The target is a DUF4352 domain-containing protein from the Mycobacterium simiae complex, possibly just one domain of it.

Target sequence: MVVLGFIGIAVLVDIGEHHSDATFTPRPNPTSDAGSTNQAVSDGTLTFTVTGVEEENSLGVSKPRGRFVIVDVTVKNTSKQEHTFQVNDQMLIGSNGAKYRADWLAATSINNENTLLLTLGPGFSAKYRLPFDLPSDIGPAKIELHDSALSGGATVKLS

Starting binder: SIKELKKLFQELQKALKQLAEKLHEKGELDKVDYVYPSLDEEREVVELEIAYDGKESYKVMNENEVKELIEAIKEILKQ

The two are predicted to dock like this:
Amino acid sequence: MVVLGFIGIAVLVDIGEHHSDATFTPRPNPTSDAGSTNQAVSDGTLTFTVTGVEEENSLGVSKPRGRFVIVDVTVKNTSKQEHTFQVNDQMLIGSNGAKYRADWLAATSINNENTLLLTLGPGFSAKYRLPFDLPSDIGPAKIELHDSALSGGATVKLS
Amino acid sequence: SIKELKKLFQELQKALKQLAEKLHEKGELDKVDYVYPSLDEEREVVELEIAYDGKESYKVMNENEVKELIEAIKEILKQ
């Protein structure tokens, strides 16, 4: 049974790995200083407010390698067009300077299960909980919030 | 279309979650180091990064390839 799951994953992924630089193009960095929690910051199309940081040892069936650090964010579309917030564009910056992506499985356990993509019409907002698996000895220093994969991002201090 | 690709992305993430839950029932979820599905709207593709049992893989999929992947996962889930 477990072998079928493994075989299924192997079938799902191209056997010949191609690690192109398509995902590593130079992007404009935000030039402004990092914002604070409970302060609205913008990456152009979306406006973000970090409202909390929590820790958990497990979320649904997902168990972290270290621990889950959960960043609570209100996402508002402050543009005049529909826009999609994508969980996997968001990065936590640890106290070690490393960037961590959100844990997608944990995110589906603590948010609407259909919403790794959060599509917002103009003026609409939604709350989202971003879980990150951090090593025990690494604290959450900042979060870098993006309105798209290629955006410069808006940075918020967490500590 | 990008609208259809967004719908397929949501179907894919649901299918991947169900697969992860099945692996958990079998005590094998800890072999999954990470799964990162992402949407590239400008290229109209889905990127999937997987690390399973120490092996890393990366795939870029158009709309039809995402559809095929979803169907393959659904077949595995029937077992």
């Amino acid at each position: 049974m477990v072998v079928l799951g493994f075989i299924g994953i192997a079938v799902l992924v191209d056997i010949g790995e191609h690690h192109s630089d398509a995902t590593f193009t130079p992007r404009p960095n935000p030039t402004s200083d990092a914002g604070s929690t409970n302060q609205a910051v913008s990456d152009g199309t979306l406006t973000f407010t970090v409202t909390g940081v929590e820790e958990e040892n497990s979320l649904g069936v997902s168990k972290p390698r270290g621990r889950f650090v959960i960043v609570d964010v209100t996402v508002k579309n402050t543009s005049k067009q529909e826009h999609t917030f994508q969980v996997n564009d968001q990065m936590l910056i640890g106290s070690n300077g490393a960037k961590y992506r959100a844990d997608w499985l944990a995110a589906t356990s603590i948010n609407n299960e259909n919403t790794l993509l959060l599509t917002l019409g103009p003026g609409f907002s939604a709350k989202y909980r971003l879980p990150f698996d951090l090593p025990s000895d690494i604290g959450p220093a900042k979060i870098e919030l993006h309105d798209s994969a290629l955006s410069g991002g808006a940075t918020v201090k967490l500590s | 279309s990008i609208k259809e690709l967004k719908k397929l992305f949501q179907e894919l993430q649901k299918a991947l979650k169900q697969l992860a839950e099945k692996l958990h029932e079998k005590g094998e979820l800890d072999k999954v180091d990470y799964v990162y599905p992402s949407l590239d709207e400008e290229r109209e593709v889905v990127e999937l990064e997987i690390a399973y049992d120490g092996k890393e893989s990366y795939k870029v999929m158009n709309e039809n390839e995402v559809k095929e992947l979803i169907e393959a996962i659904k077949e595995i889930l029937k077992q």

However believable they look, all the structures and binding effects below were computed, not measured.

Design 1 put Y36P and Y58F into the binder, and the pair was expected to weaken the complex. Y36, on the binder's first strand, had rested against target R101, whereas proline leaned on target W104. Binder E49 also lost its salt bridge to R101, so disengaging that arginine may have been the cost. F58, on the third strand, only grazed the target, as the tyrosine had.

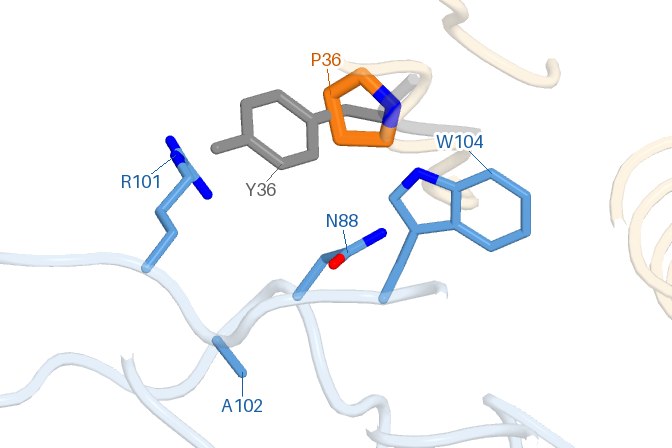
Y36P beside target R101 and W104, with the old side chain gray, the new one orange and target residues blue. Each close-up shows one of several predicted models, with close polar atoms joined by dashes; some don't hold up in repeat predictions, and the text doesn't count them.

Design 2 tried F9Y with A72E, and honestly, the prediction looked like an improvement. On the binder's first helix, Y9 kept the phenylalanine's packing against target L117 and added a hydrogen bond to target Q86, a plausible benefit of the new hydroxyl. E72, on the second helix, made no lasting contact. Binder Q13 also gained packing and a hydrogen bond with target W104. Both mutations were kept in the new running best.

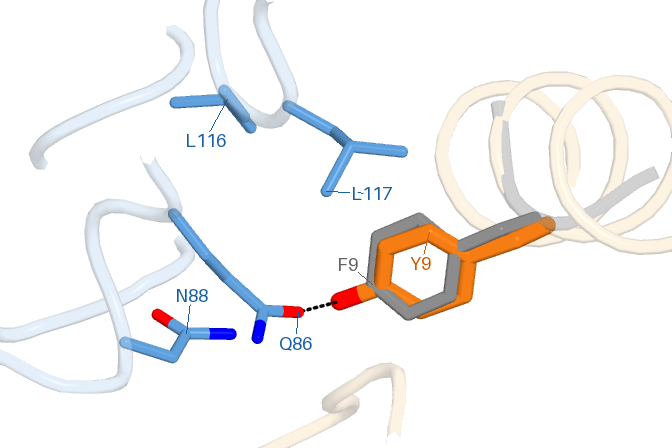
F9Y with target Q86 and L117.

Design 3 introduced L19N and L23W. Predicted binding verdict: much worsened. Both leucines sat on the first helix, L19 against target F6 and L23 against target V2, V3 and F6. The mutant could not be placed reliably on the target, so there were no new contacts to interpret. A polar amide and a bulky indole may have been a poor fit for that greasy patch.

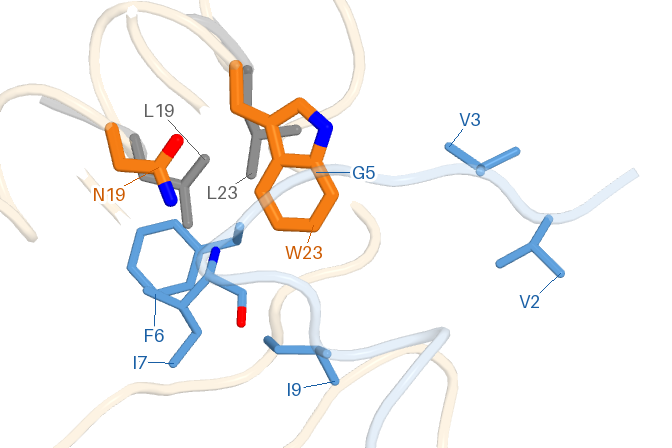
L19N and L23W near target V2, V3 and F6.

Design 4 combined L16M, L39Q and Y58R, which were predicted to loosen the complex. M16 still lay against target W104, and R58 only brushed target H18 and H19. Q39 preserved the first strand's backbone hydrogen bond to target Q86 but gave up the leucine's packing on target L117. Losing that nonpolar contact was a reasonable suspect, though not an isolated one.

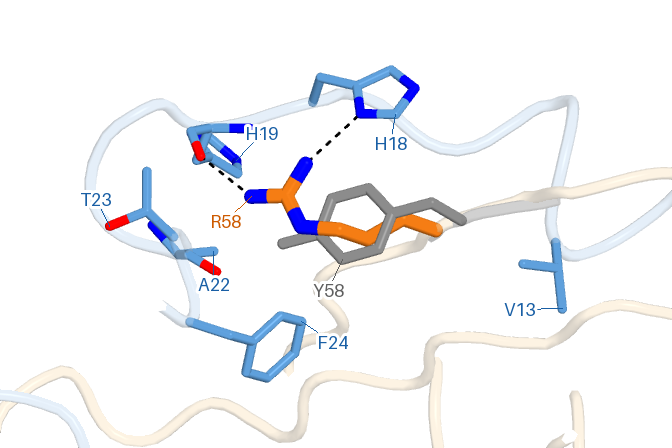
Y58R near target H18 and H19.

Design 5 carried K14R and E21I, and this mutant looked like a step forward in the prediction. K14 had only skimmed target E113, and neither R14 nor I21, both on the first helix, held a steady target contact. The contacts did not explain the gain. Both mutations joined the running best.

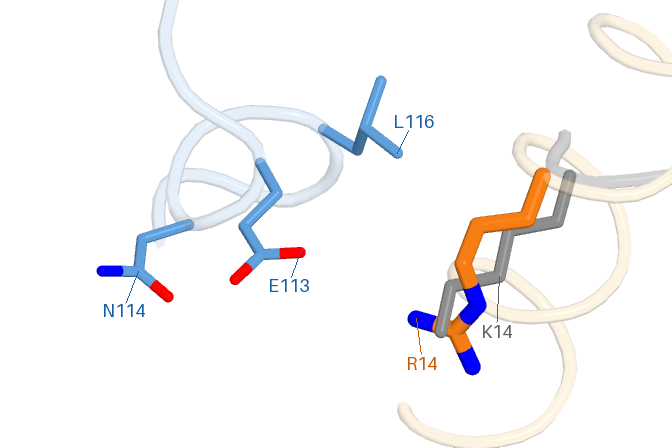
K14R near target E113 and N114.

Design 6 paired E49Y with Y58T. The computed verdict on binding: sharply worsened. E49, on the second strand, had formed a salt bridge with target R101, despite sitting near the like-charged target D21. Tyrosine exchanged that for packing on target F24. Meanwhile, the short T58 lost the hydrogen bond that Y58 made to D21 in the running best. The new packing apparently could not replace those polar links.

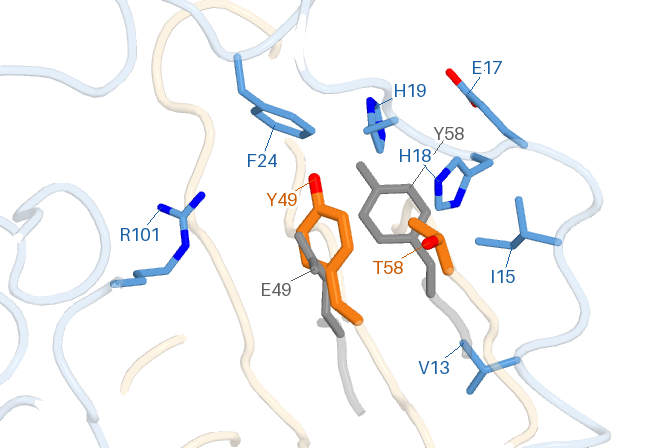
E49Y and Y58T with target H19, F24 and R101.

Design 7 made L16Y and Y52F, together expected to weaken the complex greatly. Y16 stayed on target W104 and also reached target F6, while F52, on the second strand, kept target F6 and I7 but lost V3. Binder Q13 lost its hydrogen bond to W104, and binder V35 no longer packed there. The larger ring at 16 may have crowded its neighbors, though the missing hydroxyl at 52 could also have mattered.

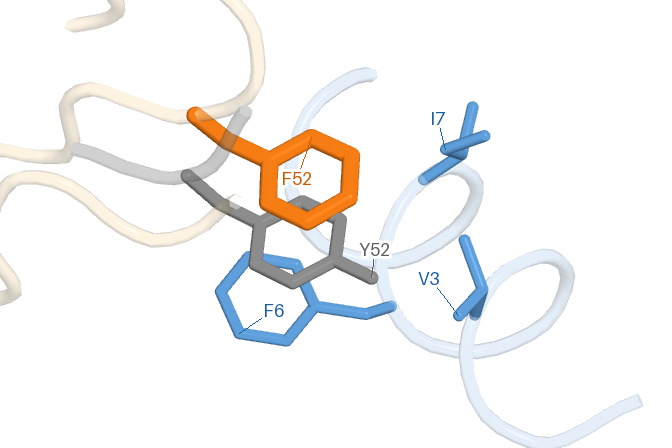
Y52F against target V3, F6 and I7.

Design 8 brought in A20M, H24A and K59F, and frankly, the modelled result was a big step backward. M20 lay on target L105 as alanine had, but A24 gave up the histidine's contact with target V61. On the third strand, F59 kept target V13 and lost L12. Binder Y9 and Q13 also lost their hydrogen bonds to target Q86 and W104, suggesting that the first helix sat less well.

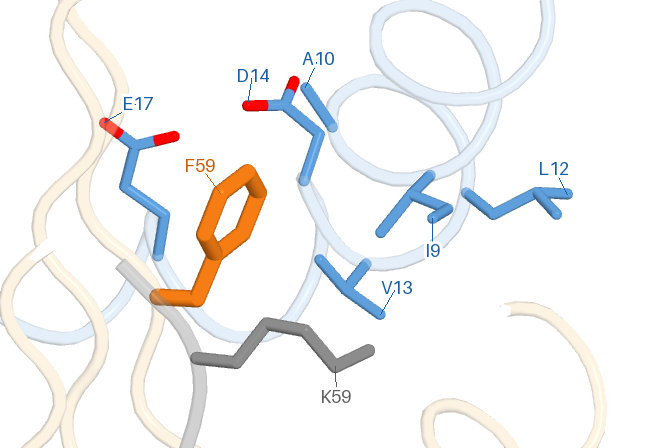
K59F near target L12 and V13.

Design 9 tested K6V, E41R and Y52N. Binding, as predicted: far worse. V6 retained packing on target L117 but could not make the lysine's salt bridge to target E82. N52 held only target I7, losing V3 and F6. R41, in a binder loop, gained packing and a hydrogen bond with target T84, seemingly too little to offset a lost charge pair and a lost aromatic ring.

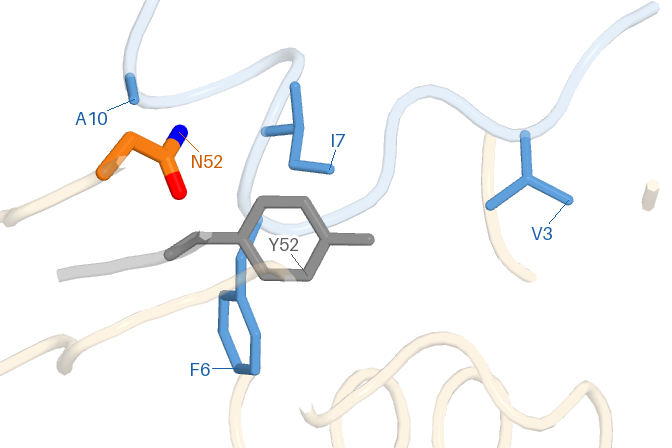
Y52N with target V3, F6 and I7.

Design 10 had K17Y and D33L, which were expected to leave the complex much weaker. K17, on the first helix, had donated a hydrogen bond to the backbone of target T108. Tyrosine packed on target L105 and T108 without that bond. On the first strand, D33 had paired with target R65, which leucine scarcely reached. Both swaps traded a specific polar interaction for bulk, the likely reason for the drop.

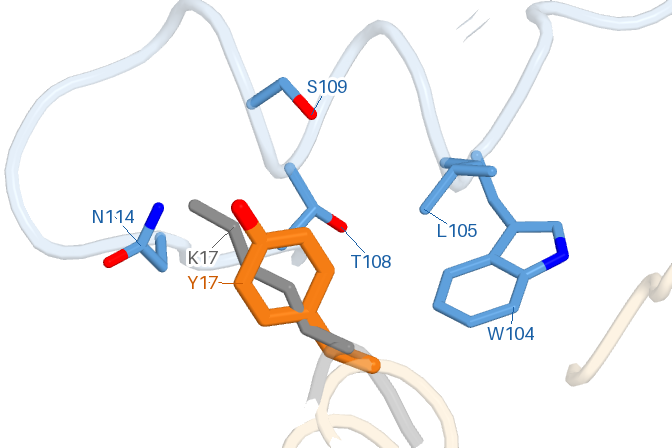
K17Y beside target L105 and T108.

Design 11 used L16Q and L69K, and the predicted complex looked like a major setback. Q16 still touched target W104, but K69, on the second helix, lost the leucine's contact with target I9. The binder shifted, and its Q13 came away from W104. Putting polar groups where leucines had met nonpolar surfaces probably contributed.

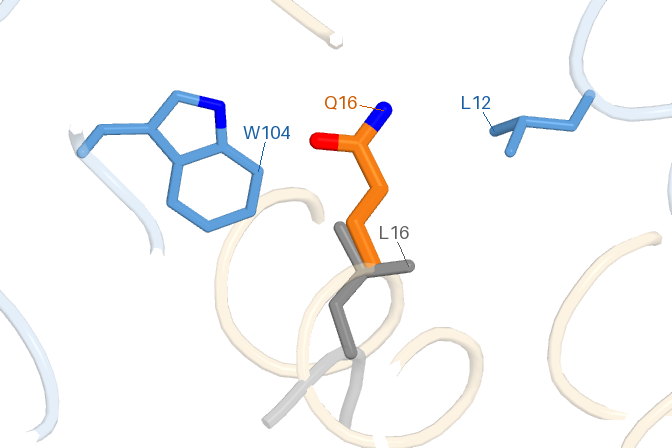
L16Q with target L12 and W104.

Design 12 was A20L plus S57E. Modelled binding verdict: worsened. L20 reached target W104 as well as L105, and E57, on the third strand, touched target A10 and V13 just as serine had. The binder moved, and its K59 lost V13. Extra bulk at 20, or a carboxylate beside nonpolar residues, could have outweighed the added contact.

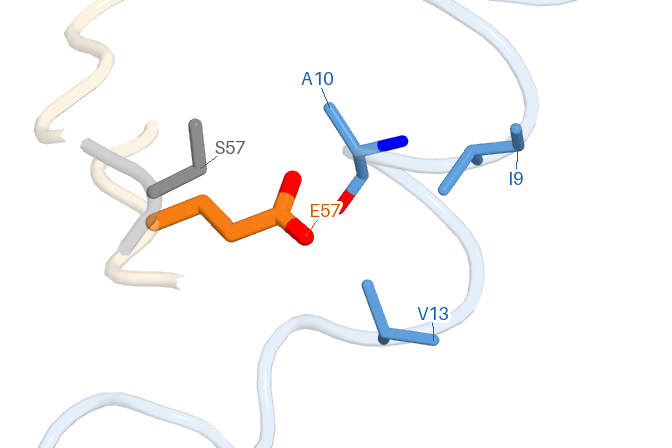
S57E next to target A10 and V13.

Design 13 changed the first strand with Y36T and S38M, and was expected to weaken the complex. Threonine lost the tyrosine's packing on target R101, and methionine, like serine, made only glancing contacts. The binder repositioned, losing the hydrogen bond from its Q13 to target W104. As with proline earlier, a small residue at 36 seemed a poor substitute for a ring lying against the arginine.

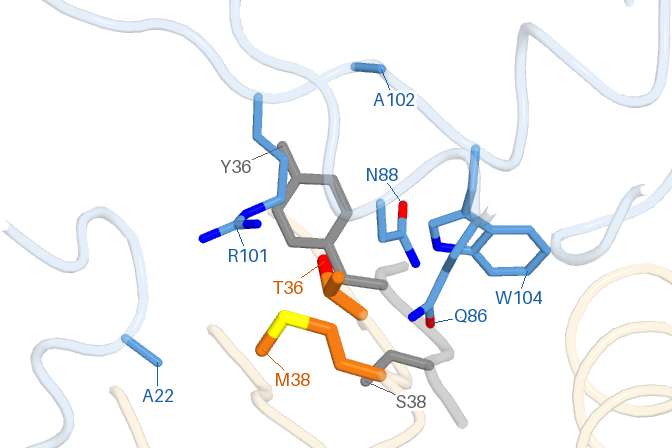
Y36T and S38M near target Q86, N88, R101 and W104.

Design 14 combined D30G, Y52R and Q79Y, and honestly, it looked far worse in the prediction. R52 left target V3, F6 and I7 for V13 as the binder shifted. The binder's terminal Y79 lost the glutamine's contact with target M1, while loop residue D30 had been only marginally in touch with target R65. Every replacement of Y52 had now accompanied a large predicted loss, although none was tested alone.

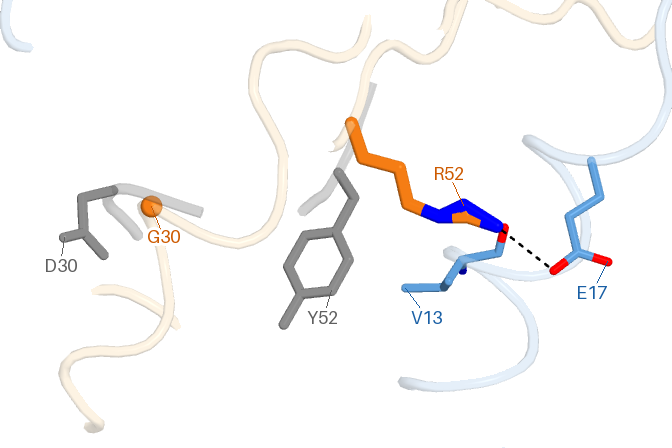
Y52R and D30G with target V13 and E17, the old binder laid onto the new pose.

Design 15 introduced Q10V, K59F and L69A. Computed binding verdict: greatly improved. V10 kept the glutamine's contact with target L117, and the pose rearranged. F59 packed on target V2 and L4 instead of L12 and V13, and A69 met target L4 instead of I9. Binder E72 picked up target V3, and binder R14 formed a salt bridge with target E113.

K59F had also been in the unfavorable design 8, so its value probably depended on its partners. Perhaps the smaller alanine made room for the target's hydrophobic N-terminus to settle beside the ring. All three mutations entered the running best.

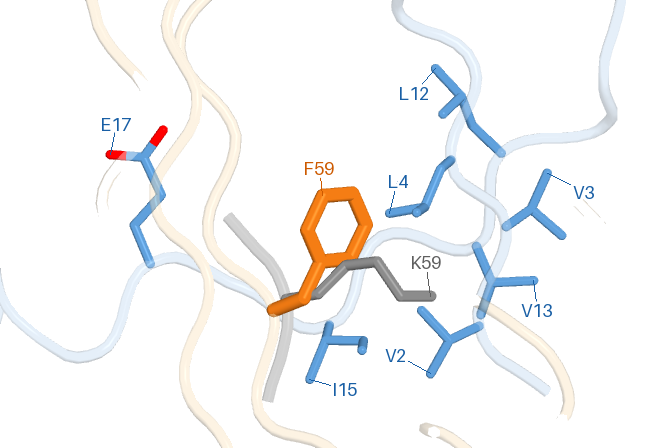
K59F with target V2, L4, L12 and V13.

Design 16 made V35A, F59Y and A69L, a set expected to weaken the complex severely. The pose changed, with Y59 on target L12 and V13 instead of V2 and L4, and the restored L69 making no stable contact. A35 had a backbone hydrogen bond to target W104 but lacked the valine's packing, and binder Q13 lost W104 too. This fitted the idea of needing room at 69, though the disruption at W104 could equally have been responsible.

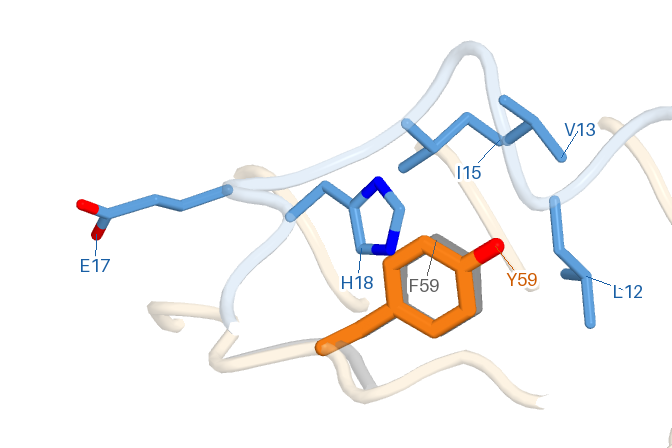
F59Y near target L12 and V13, the old binder laid onto the new pose.

Design 17 tried F59M with E68Y, and the prediction looked like a wash. In a shifted pose, M59 touched target A10 instead of V2 and L4. Y68, on the second helix, had no steady partner, where glutamate had barely reached target M1 and V2. Evidently the phenylalanine's particular contacts were not indispensable. The running best stayed.

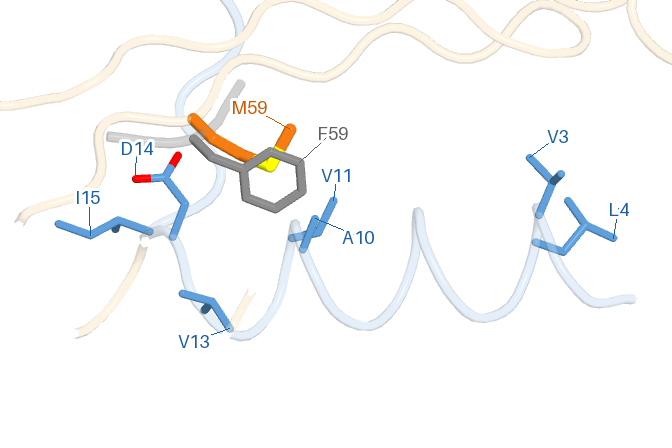
F59M near target L4 and A10.

Design 18 carried I50F, E68R and A69V. Predicted binding verdict: about steady. F50, on the second strand, packed on target F6 as isoleucine had. V69 lost target L4, and both it and R68 only grazed the target. As the pose moved, binder F59 lost target V2, while binder V32 found target F6 and binder E72 found target L12. These exchanges may have cancelled out, and none of the mutations was kept.

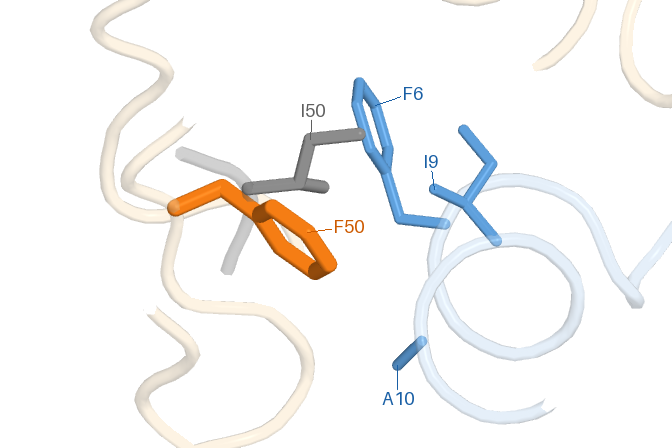
I50F beside target F6, I9 and A10.

The best overall was design 15, carrying F9Y, Q10V, K14R, E21I, K59F, L69A and A72E. It had a confidently modelled interface and was predicted to bind far better than the starting binder.

Final binder: SIKELKKLYVELQRALKQLAIKLHEKGELDKVDYVYPSLDEEREVVELEIAYDGKESYFVMNENEVKEAIEEIKEILKQ

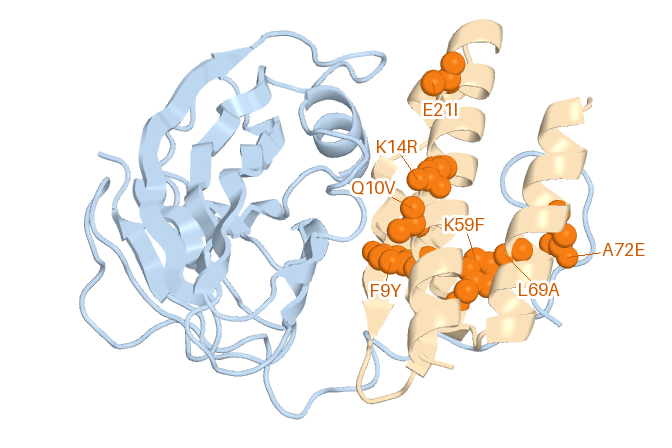
The final complex, with the target pale blue, the binder pale orange and side chains that differ from the start as orange spheres.

Since mutations always came in groups, the preferences at single positions were inferences. The predictions favored a close fit around target W104 and L105, with leucine at binder position 16, valine at 35, a small alanine at 20 and a hydrogen-bonding glutamine at 13. Nearby, they favored binder Y9 bonding to target Q86 and packing, alongside V10, on target L117. The first strand added backbone hydrogen bonds from P37 and L39 to target N88 and Q86.

The favored polar pairings were binder K6 with target E82, R14 with target E113, D33 with target R65, E49 with target R101, and K17 with the backbone of target T108. An aromatic ring at binder position 36 also suited R101.

The target's hydrophobic N-terminus was best met by binder L19, L23 and Y52, with nonpolar residues at 50 and 59 and a small one at 69. Its contacts varied between models, so the exact packing there was less certain. The predictions argued against trading salt bridges for hydrophobic bulk, enlarging positions 16 or 20, replacing Y36 or Y52, and putting polar side chains in place of the interface leucines.